Mutating a nanobody against a cis-CaaD-like tautomerase

The target is a tautomerase cis-CaaD-like domain-containing protein.

Target sequence: MPLWHIYHPANTYSEQDKQDFARDITELYTSFGLPAFYVVVLFVEVGESDFYVGGKPSGDTVRIVVEHLARHLDDPEMRRRSTDRLDSIMVPYTRDRGLHWEFHTYESPRDLWKIAGQFPPPAGSEAEKAWARENKPIPY

Starting nanobody, numbered sequentially rather than by an antibody scheme: QVQLVESGGGLVQPGRSLRLSCAASGYDFKYFTMAWYRQAPGKQRELVASIFLSRTTRYADSVKGRFTISRDNGKNTVYLQMNSLKPEDTAVYYCNVPSDSYWGQGTQVTVSS

Predicted complex (target, then binder):
Amino acid sequence: MPLWHIYHPANTYSEQDKQDFARDITELYTSFGLPAFYVVVLFVEVGESDFYVGGKPSGDTVRIVVEHLARHLDDPEMRRRSTDRLDSIMVPYTRDRGLHWEFHTYESPRDLWKIAGQFPPPAGSEAEKAWARENKPIPY
Amino acid sequence: QVQLVESGGGLVQPGRSLRLSCAASGYDFKYFTMAWYRQAPGKQRELVASIFLSRTTRYADSVKGRFTISRDNGKNTVYLQMNSLKPEDTAVYYCNVPSDSYWGQGTQVTVSS
């Protein structure tokens, strides 16, 4: 399950920007067959006096943390390619707007993850495909 | 190795159309955002349009309603349909994977009477 925390300064993203950005993120994961509702995106506005980079206030930095539950990549080449895909989603909302950005990804085990009282079904299982079609958790 | 080859540019009169193509190779094309950028003489390169997985598209305000980005994942190709061209659309057009620093030669589009 992808969880994205997008920490940004005041007046960085309009409502439309947030809708577009969250949709672009969601589309990446649904292209891999994940249910859309697995994708959670939180926009977290950080006040000017609360956002520091290099010991100084920053009004033009976006810091993104991406959490991938039930996913693990061992191969450094595969990790770099995955990271590049995430970056390609971010660039239109960061670099192309004159903003500095930095992100990182971390992973957590599947058996530490529950949705509405259930452990999600195995990746690629028929149950997961049914969750994707219904776009909600269902008993399996 | 990533390769991006742009084509379809040319000289056209205002109000006419062009269709740009970008052939991609050397990576898993269908899982990446693809974008068109342009650079006019003496100006910074700017985003024109981007496309995710053939469904989500974004456009610069200056081209909304006139340009359409699309992709054919079976051919590893991204397209830019440019309608109602204006002199201010004159630029070298580049396709790019936004996270990749690779930029091909581009294709020149000139809109002039």
């Amino acid at each position: 399950m992808p969880l994205w925390h997008i920490y940004h300064p005041a007046n960085t993203y309009s409502e439309q920007d947030k809708q577009d950005f969250a949709r672009d993120i969601t589309e990446l994961y649904t292209s891999f067959g994940l249910p859309a509702f697995y994708v959670v995106v939180l926009f977290v506005e950080v006040g000017e006096s609360d956002f520091y980079v290099g010991g100084k206030p920053s009004g033009d930095t976006v810091r993104i943390v991406v959490e991938h539950l039930a996913r693990h990549l061992d191969d450094p080449e595969m990790r770099r390619r995955s990271t590049d895909r995430l970056d390609s989603i971010m660039v239109p909302y960061t670099r192309d707007r004159g903003l500095h950005w930095e992100f990182h990804t971390y992973e957590s085990p599947r058996d530490l993850w529950k949705i509405a009282g259930q452990f999600p079904p195995p990746a690629g299982s028929e149950a997961e495909k049914a969750w994707a079609r219904e776009n909600k958790p269902i008993p399996y | 190795q990533v390769q991006l080859v742009e084509s379809g540019g040319g000289l056209v009169q205002p109000g006419r159309s062009l269709r740009l193509s970008c052939a991609a190779s050397g990576y898993d094309f269908k899982y990446f955002t693809m974008a068109w950028y342009r650079q006019a003489p003496g100006k910074q390169r700017e985003l024109v349009a981007s496309i995710f997985l053939s469904r989500t598209t974004r456009y610069a305000d200056s081209v909304k309603g006139r340009f359409t980005i699309s992709r054919d994942n079976g051919k590893n190709t991204v397209y830019l349909q440019m309608n109602s061209l204006k002199p201010e659309d004159t630029a070298v057009y580049y396709c790019n994977v936004p996270s990749d620093s690779y930029w091909g030669q581009g294709t020149q589009v000139t809109v002039s009477s």

All structures and binding outcomes here are computer predictions, not measurements.

1. Can we make F32->I + L53->Y without losing predicted binding? No, binding is expected to drop. These mutations change hydrophobic side chains in the binder's CDR1 and CDR2 loops. Neither the start nor the variant settles into a reliable pose, so contacts cannot explain the loss. The starting design remains the template, the best design so far, on which each round builds.

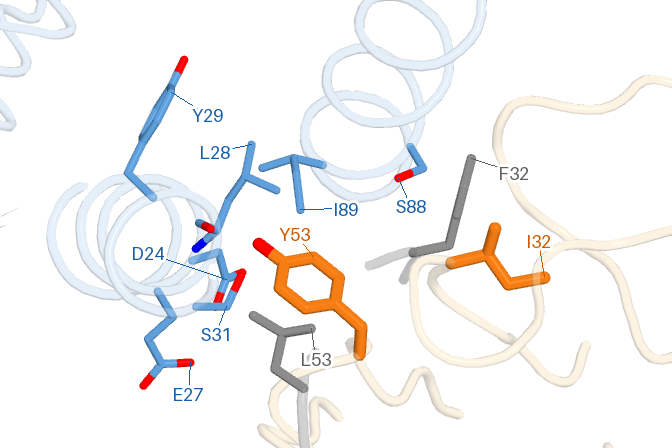
Binder mutations F32->I + L53->Y near target D24, E27, L28 and S88, with old side chains gray, new ones orange and target residues blue. Each close-up shows one of several predicted models, with close polar atoms joined by dashes; the text counts only contacts that most of the models share.

2. Were the binder to carry F52->T, how would it fare against the template? It is predicted to bind better. A well-defined pose now appears, with the CDR2 threonine resting against D24 on a target helix and hydrogen bonding to it. A small hydroxyl-bearing side chain plausibly suits this carboxylate better than a bulky ring does. F52->T joins the template.

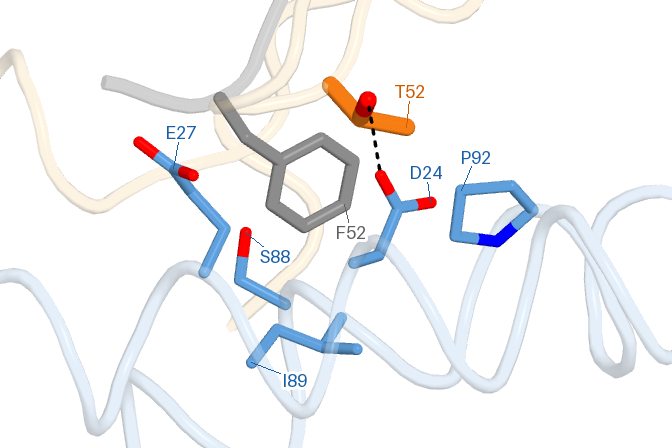
F52->T with target D24, E27, I89 and P92.

3. Is the binder improved by R58->N? It appears not; predicted binding worsens. Binder R58, in CDR2, lies near target R97, so removing its positive charge might seem helpful. But asparagine finds no lasting partner. Binder Y31 gains target S31, while binder F32 loses target S88 and binder L53 loses target D24. Arginine may help seat the loops despite the repulsion, and it stays.

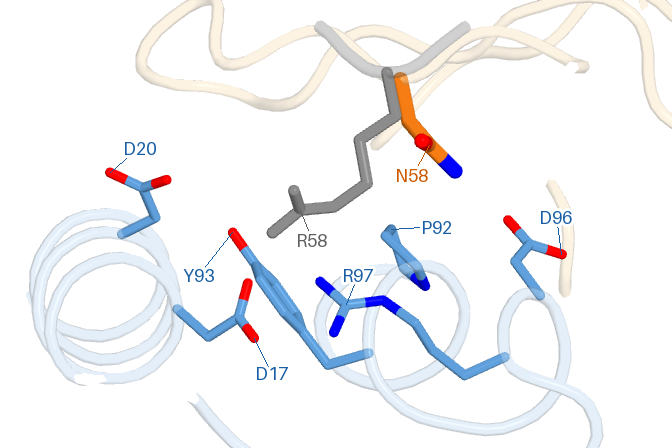
R58->N with target Y93, D96 and R97.

4. Rank R58->K against the template: which is predicted to bind more strongly? The template. Lysine keeps a positive charge near target R97, and binder Y31 again picks up target S31, so the contacts do not explain the drop. With asparagine also falling short, arginine's reach or flat guanidinium group may matter more than charge alone.

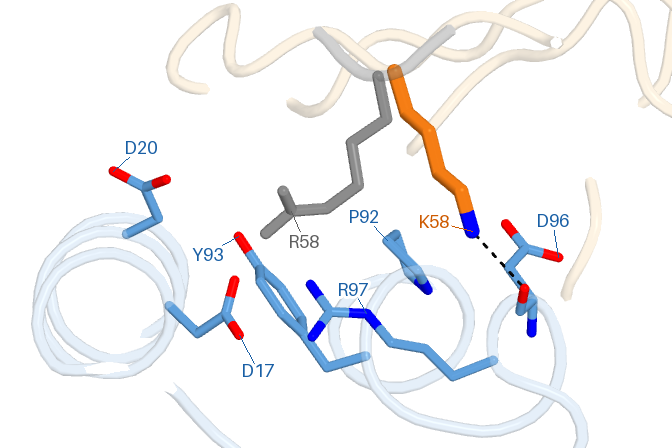
R58->K with target Y93, D96 and R97.

5. Is the T56->I variant expected to keep, gain or lose binding? It is expected to gain. The CDR2 threonine touches target D20 and hydrogen bonds to target R23. Isoleucine gives up that bond and lies against both residues. Charged side chains have carbon stems, and covering these may be worth more than an exposed hydrogen bond. T56->I is carried forward.

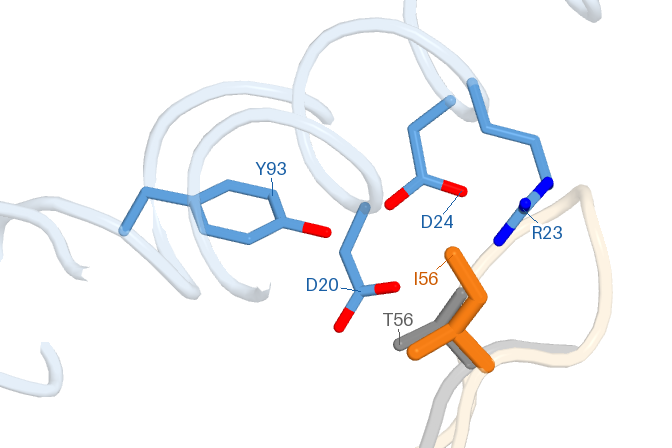
T56->I with target D20, R23 and D24.

6. Say we engineer F32->L into the binder: gain, loss or no real change? No real change is predicted. The CDR1 phenylalanine sits against D84, R85 and S88 on a second target helix, whereas leucine only grazes R85 and S88. Binder S54 gains a backbone hydrogen bond to target D24, which may offset the thinner contact. The template keeps phenylalanine.

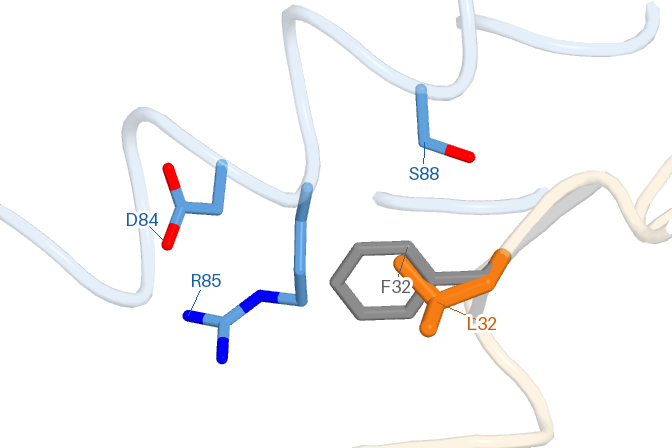
F32->L with target D84, R85 and S88.

7. Can we make I56->Q without losing predicted binding? No, binding is expected to fall. Isoleucine covers target D20 and R23. Glutamine still touches D20 and hydrogen bonds to its backbone, as well as to target R23 and D24, while binder Y31 gains target S31. These bonds may not repay the cost of shedding water and immobilizing a flexible side chain. Isoleucine stays.

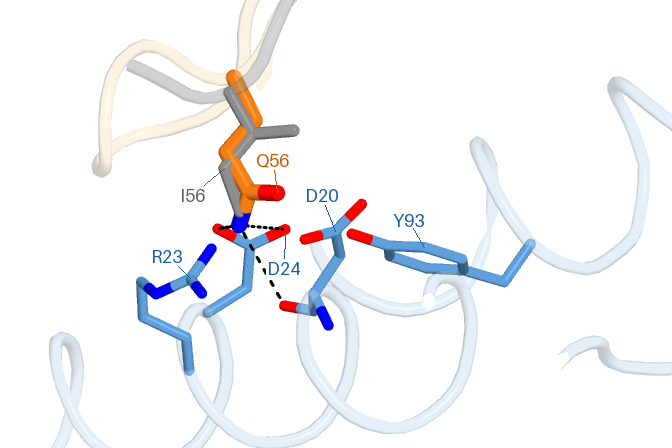
I56->Q with target D20, R23 and D24.

8. Were the binder to carry T52->L, how would it compare with the template? It is predicted to bind far worse. Threonine touches and hydrogen bonds to target D24, but with leucine the model cannot place the binder reliably. Like the original phenylalanine, leucine is larger and lacks a hydroxyl, suggesting that this spot needs smallness, a hydrogen bond donor or both. The mutation is dropped.

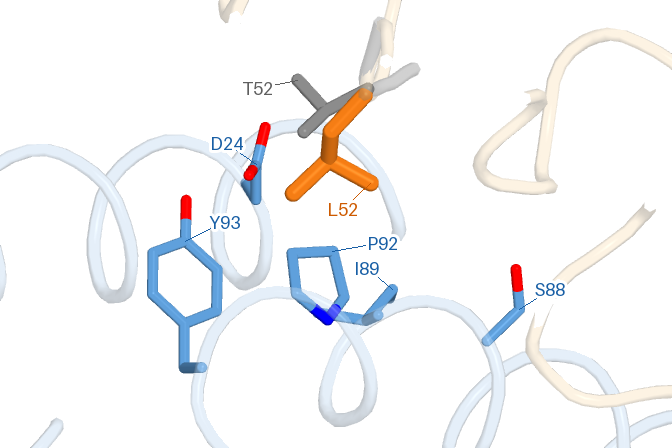
T52->L overlaid on the template's pose, with target D24, I89 and P92.

9. Is the binder improved by Y31->S + S54->K? It appears not; predicted binding falls sharply. In the template, CDR1's Y31 lies against target L28, F32 and R85, and CDR2's S54 hydrogen bonds to target D24. The variant has no dependable pose. Removing a ring from a largely hydrophobic patch could be responsible, as could replacing a short hydroxyl with a long charged chain. Neither mutation is kept.

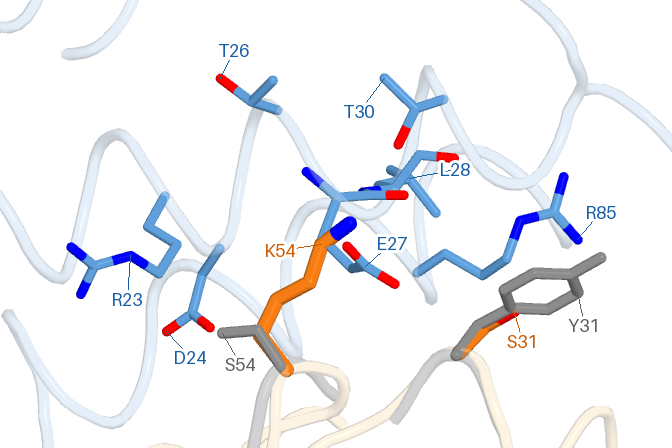
Y31->S + S54->K overlaid on the template's pose, with target D24, E27, L28 and R85.

10. Rank I56->R against the template: which is predicted to bind more strongly? The template wins. Arginine forms salt bridges with target D24 and E27, but trades isoleucine's contact with target D20 for a like charge pressed against target R23. Elsewhere, binder Y31, Y37 and S54 gain target S31, D96 and E27, respectively. However, binder Y31 loses target L28 and R85, and binder F32 loses target S88. The salt bridges seem to come at the expense of CDR1's fit.

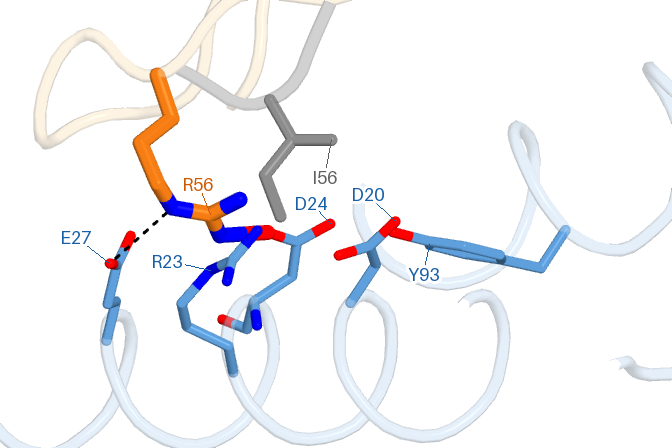
I56->R with target D20, R23, D24 and E27.

11. Should we expect the F32->Y variant to keep, gain or lose binding? It is predicted to keep it. Tyrosine meets target D84, R85 and S88 just as phenylalanine does, and its hydroxyl adds no new bond. Since leucine also holds level, this position seems fairly tolerant. The template is unchanged.

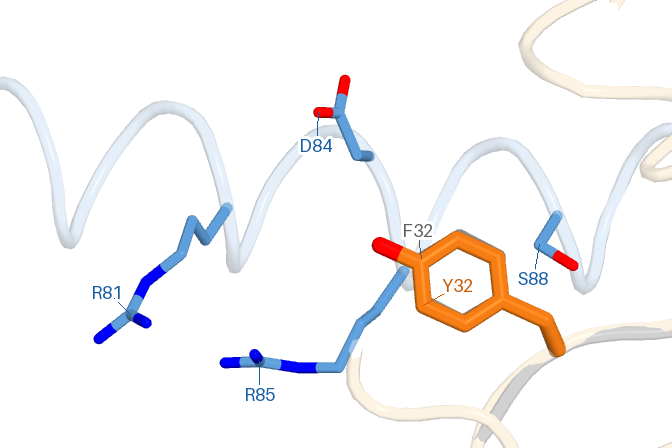
F32->Y with target R81, D84, R85 and S88.

12. Say we engineer R58->N + S99->Y into the binder: gain, loss or no real change? A loss is predicted. Position 58 again leaves target R97 without finding another partner, while tyrosine in CDR3 reaches target D84 where serine has no stable contact. Binder L53 shifts from target D24 to I89, binder S54 takes over target R23 from binder I56, and binder Y31 gains target S31. R58->N alone hurts in round 3, so tyrosine need not be at fault. Both are set aside.

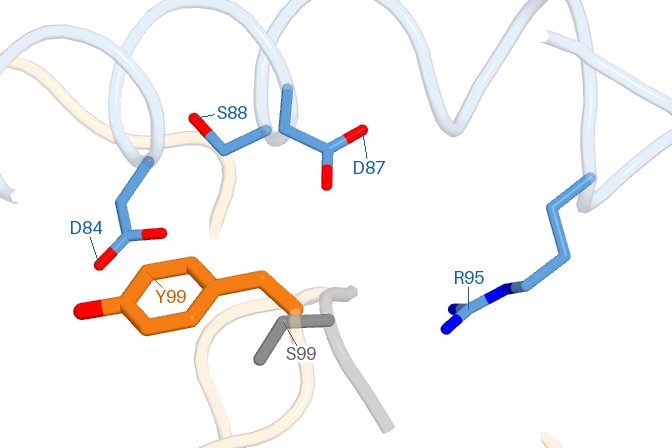
S99->Y with target D84, D87, S88 and R95.

13. Can we make Y31->W without losing predicted binding? No, binding is expected to weaken. Tryptophan retains tyrosine's contacts with target L28, F32 and R85 and adds a hydrogen bond to target S31. The contacts therefore do not account for the loss, though the larger ring may fit less comfortably. Tyrosine stays.

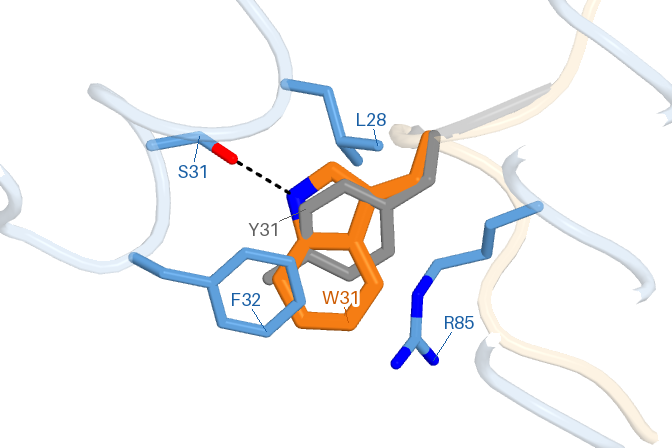
Y31->W with target L28, S31, F32 and R85.

14. Were the binder to carry L53->K, how would it fare against the template? Far worse, by the prediction. The CDR2 leucine nestles against target D24, E27 and L28. Those acids might seem to invite lysine, yet the variant has no trustworthy pose. Leucine probably fills a sheltered space beside target L28, where burying a charge is costly, and it is retained.

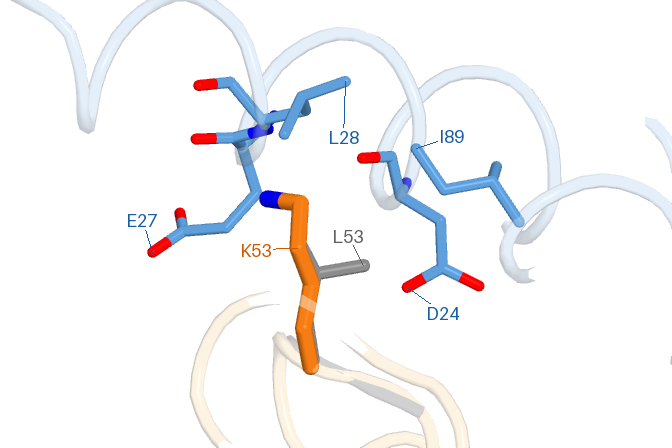
L53->K overlaid on the template's pose, with target D24, E27, L28 and I89.

15. Is the binder improved by T33->W? It appears not; predicted binding is much weaker. The CDR1 threonine touches target P92 and hydrogen bonds with target S88, using the backbones of both partners. With tryptophan, no convincing pose remains. Such bonding requires a close approach, which probably leaves no room for a large ring. The template stands.

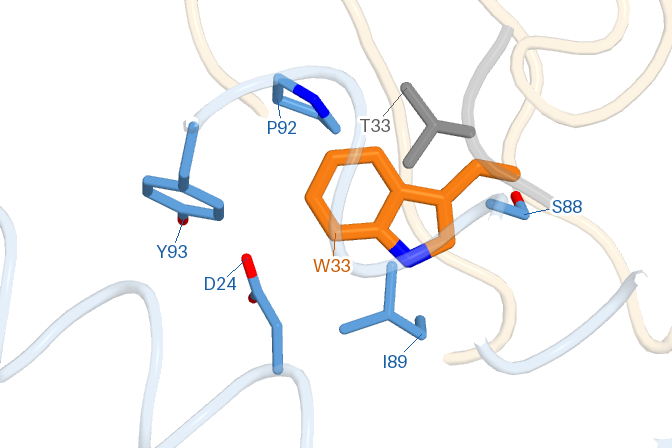
T33->W with target S88, I89 and P92.

16. Rank S54->D + S99->D against the template: which is predicted to bind more strongly? The template, by a wide margin. Binder S54 hydrogen bonds to target D24, binder S99 has no regular partner, and the variant cannot be placed with confidence. Aspartate at 54 would face another acid, while aspartate at 99 would lie near target D84 and D87. Repulsion is plausible at either site, but the pair cannot be disentangled.

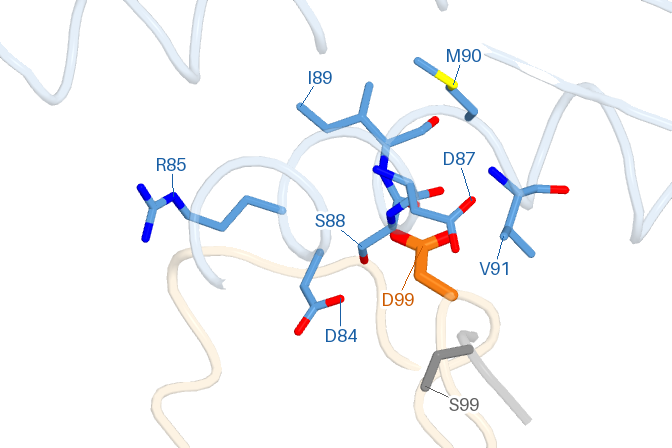
S99->D overlaid on the template's pose, with target D84, D87 and S88.

17. Is the T33->S + P98->G variant expected to keep, gain or lose binding? A gain is expected. Serine preserves threonine's hydrogen bonds with target S88 and its contact with target P92. In CDR3, proline rests on target V91 and bonds through its backbone to target R95, whereas glycine only brushes these and target D87 and S88. Binder Y37, L53 and R58 gain contact with target R95, I89 and R97, respectively, although binder D28 loses its salt bridge to target R85. Less bulk or a more flexible loop may let the binder settle closer, but neither mutation can claim sole credit. Both enter the template.

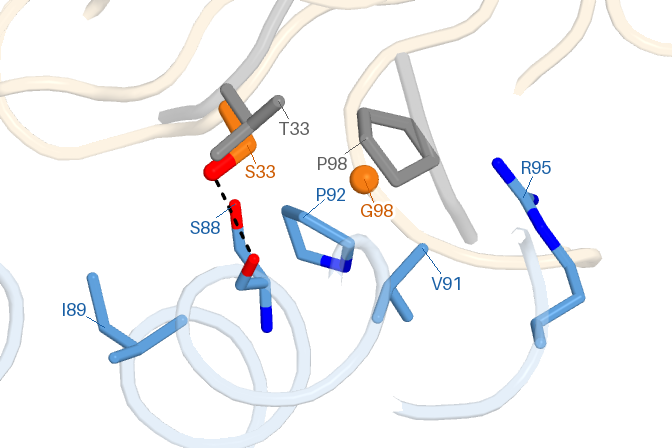
T33->S + P98->G with target S88, V91, P92 and R95.

18. Say we engineer N96->Q into the binder: gain, loss or no real change? The prediction is a loss. At the base of CDR3, either amide hydrogen bonds to target R95, so the contacts leave the difference unexplained. The longer glutamine may make that bond less comfortably. Asparagine stays.

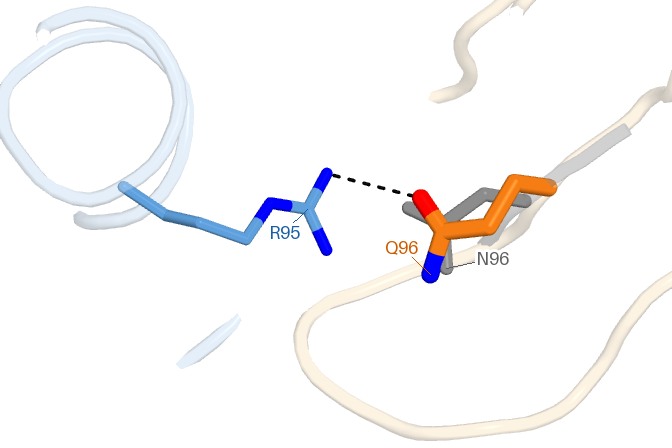
N96->Q with target R95.

The best design overall carries T33->S + F52->T + T56->I + P98->G. It has a confidently modelled interface and is predicted to bind far better than the start.

Final sequence: QVQLVESGGGLVQPGRSLRLSCAASGYDFKYFSMAWYRQAPGKQRELVASITLSRITRYADSVKGRFTISRDNGKNTVYLQMNSLKPEDTAVYYCNVGSDSYWGQGTQVTVSS

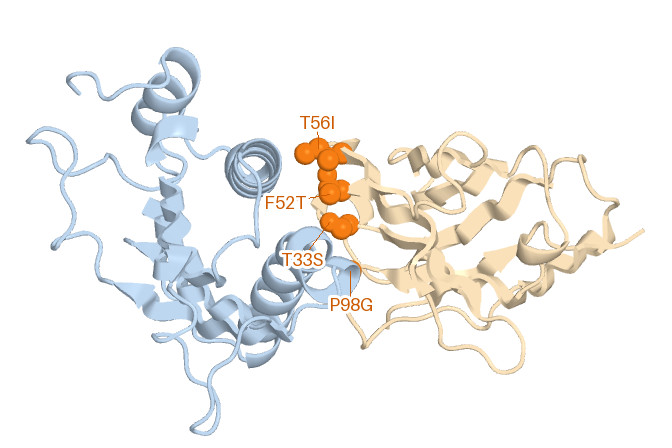
The final complex, with the target pale blue, the binder pale orange and side chains that differ from the start as orange spheres.

The predictions favor a binder that spans two target helices. Along the first, they favor a small hydroxyl side chain at binder position 52 to bond with target D24, supported by binder S54. Nonpolar side chains suit binder positions 53 and 56, with leucine beside target L28 and isoleucine across target D20 and R23. Binder Y31 bridges the helices, from target L28 and F32 to R85.

Along the second helix, the predictions favor a small residue at binder position 33, close to target S88 and P92, with serine there and glycine at 98 doing well together. Binder position 32 accepts phenylalanine, tyrosine or leucine. Target R95 is held by binder Y37, N96, the S99 backbone and a salt bridge from D100, while binder Y102 bonds to target D84. Arginine is preferred at binder position 58, where it finally bonds to the backbone of target D96 and lies against target R97.

The predictions disfavor bulk at binder positions 33 and 52, lysine at 53, long polar side chains at 56, and enlarging Y31 or N96. On this highly charged surface, a close fit appears to count for more than extra hydrogen bonds or salt bridges.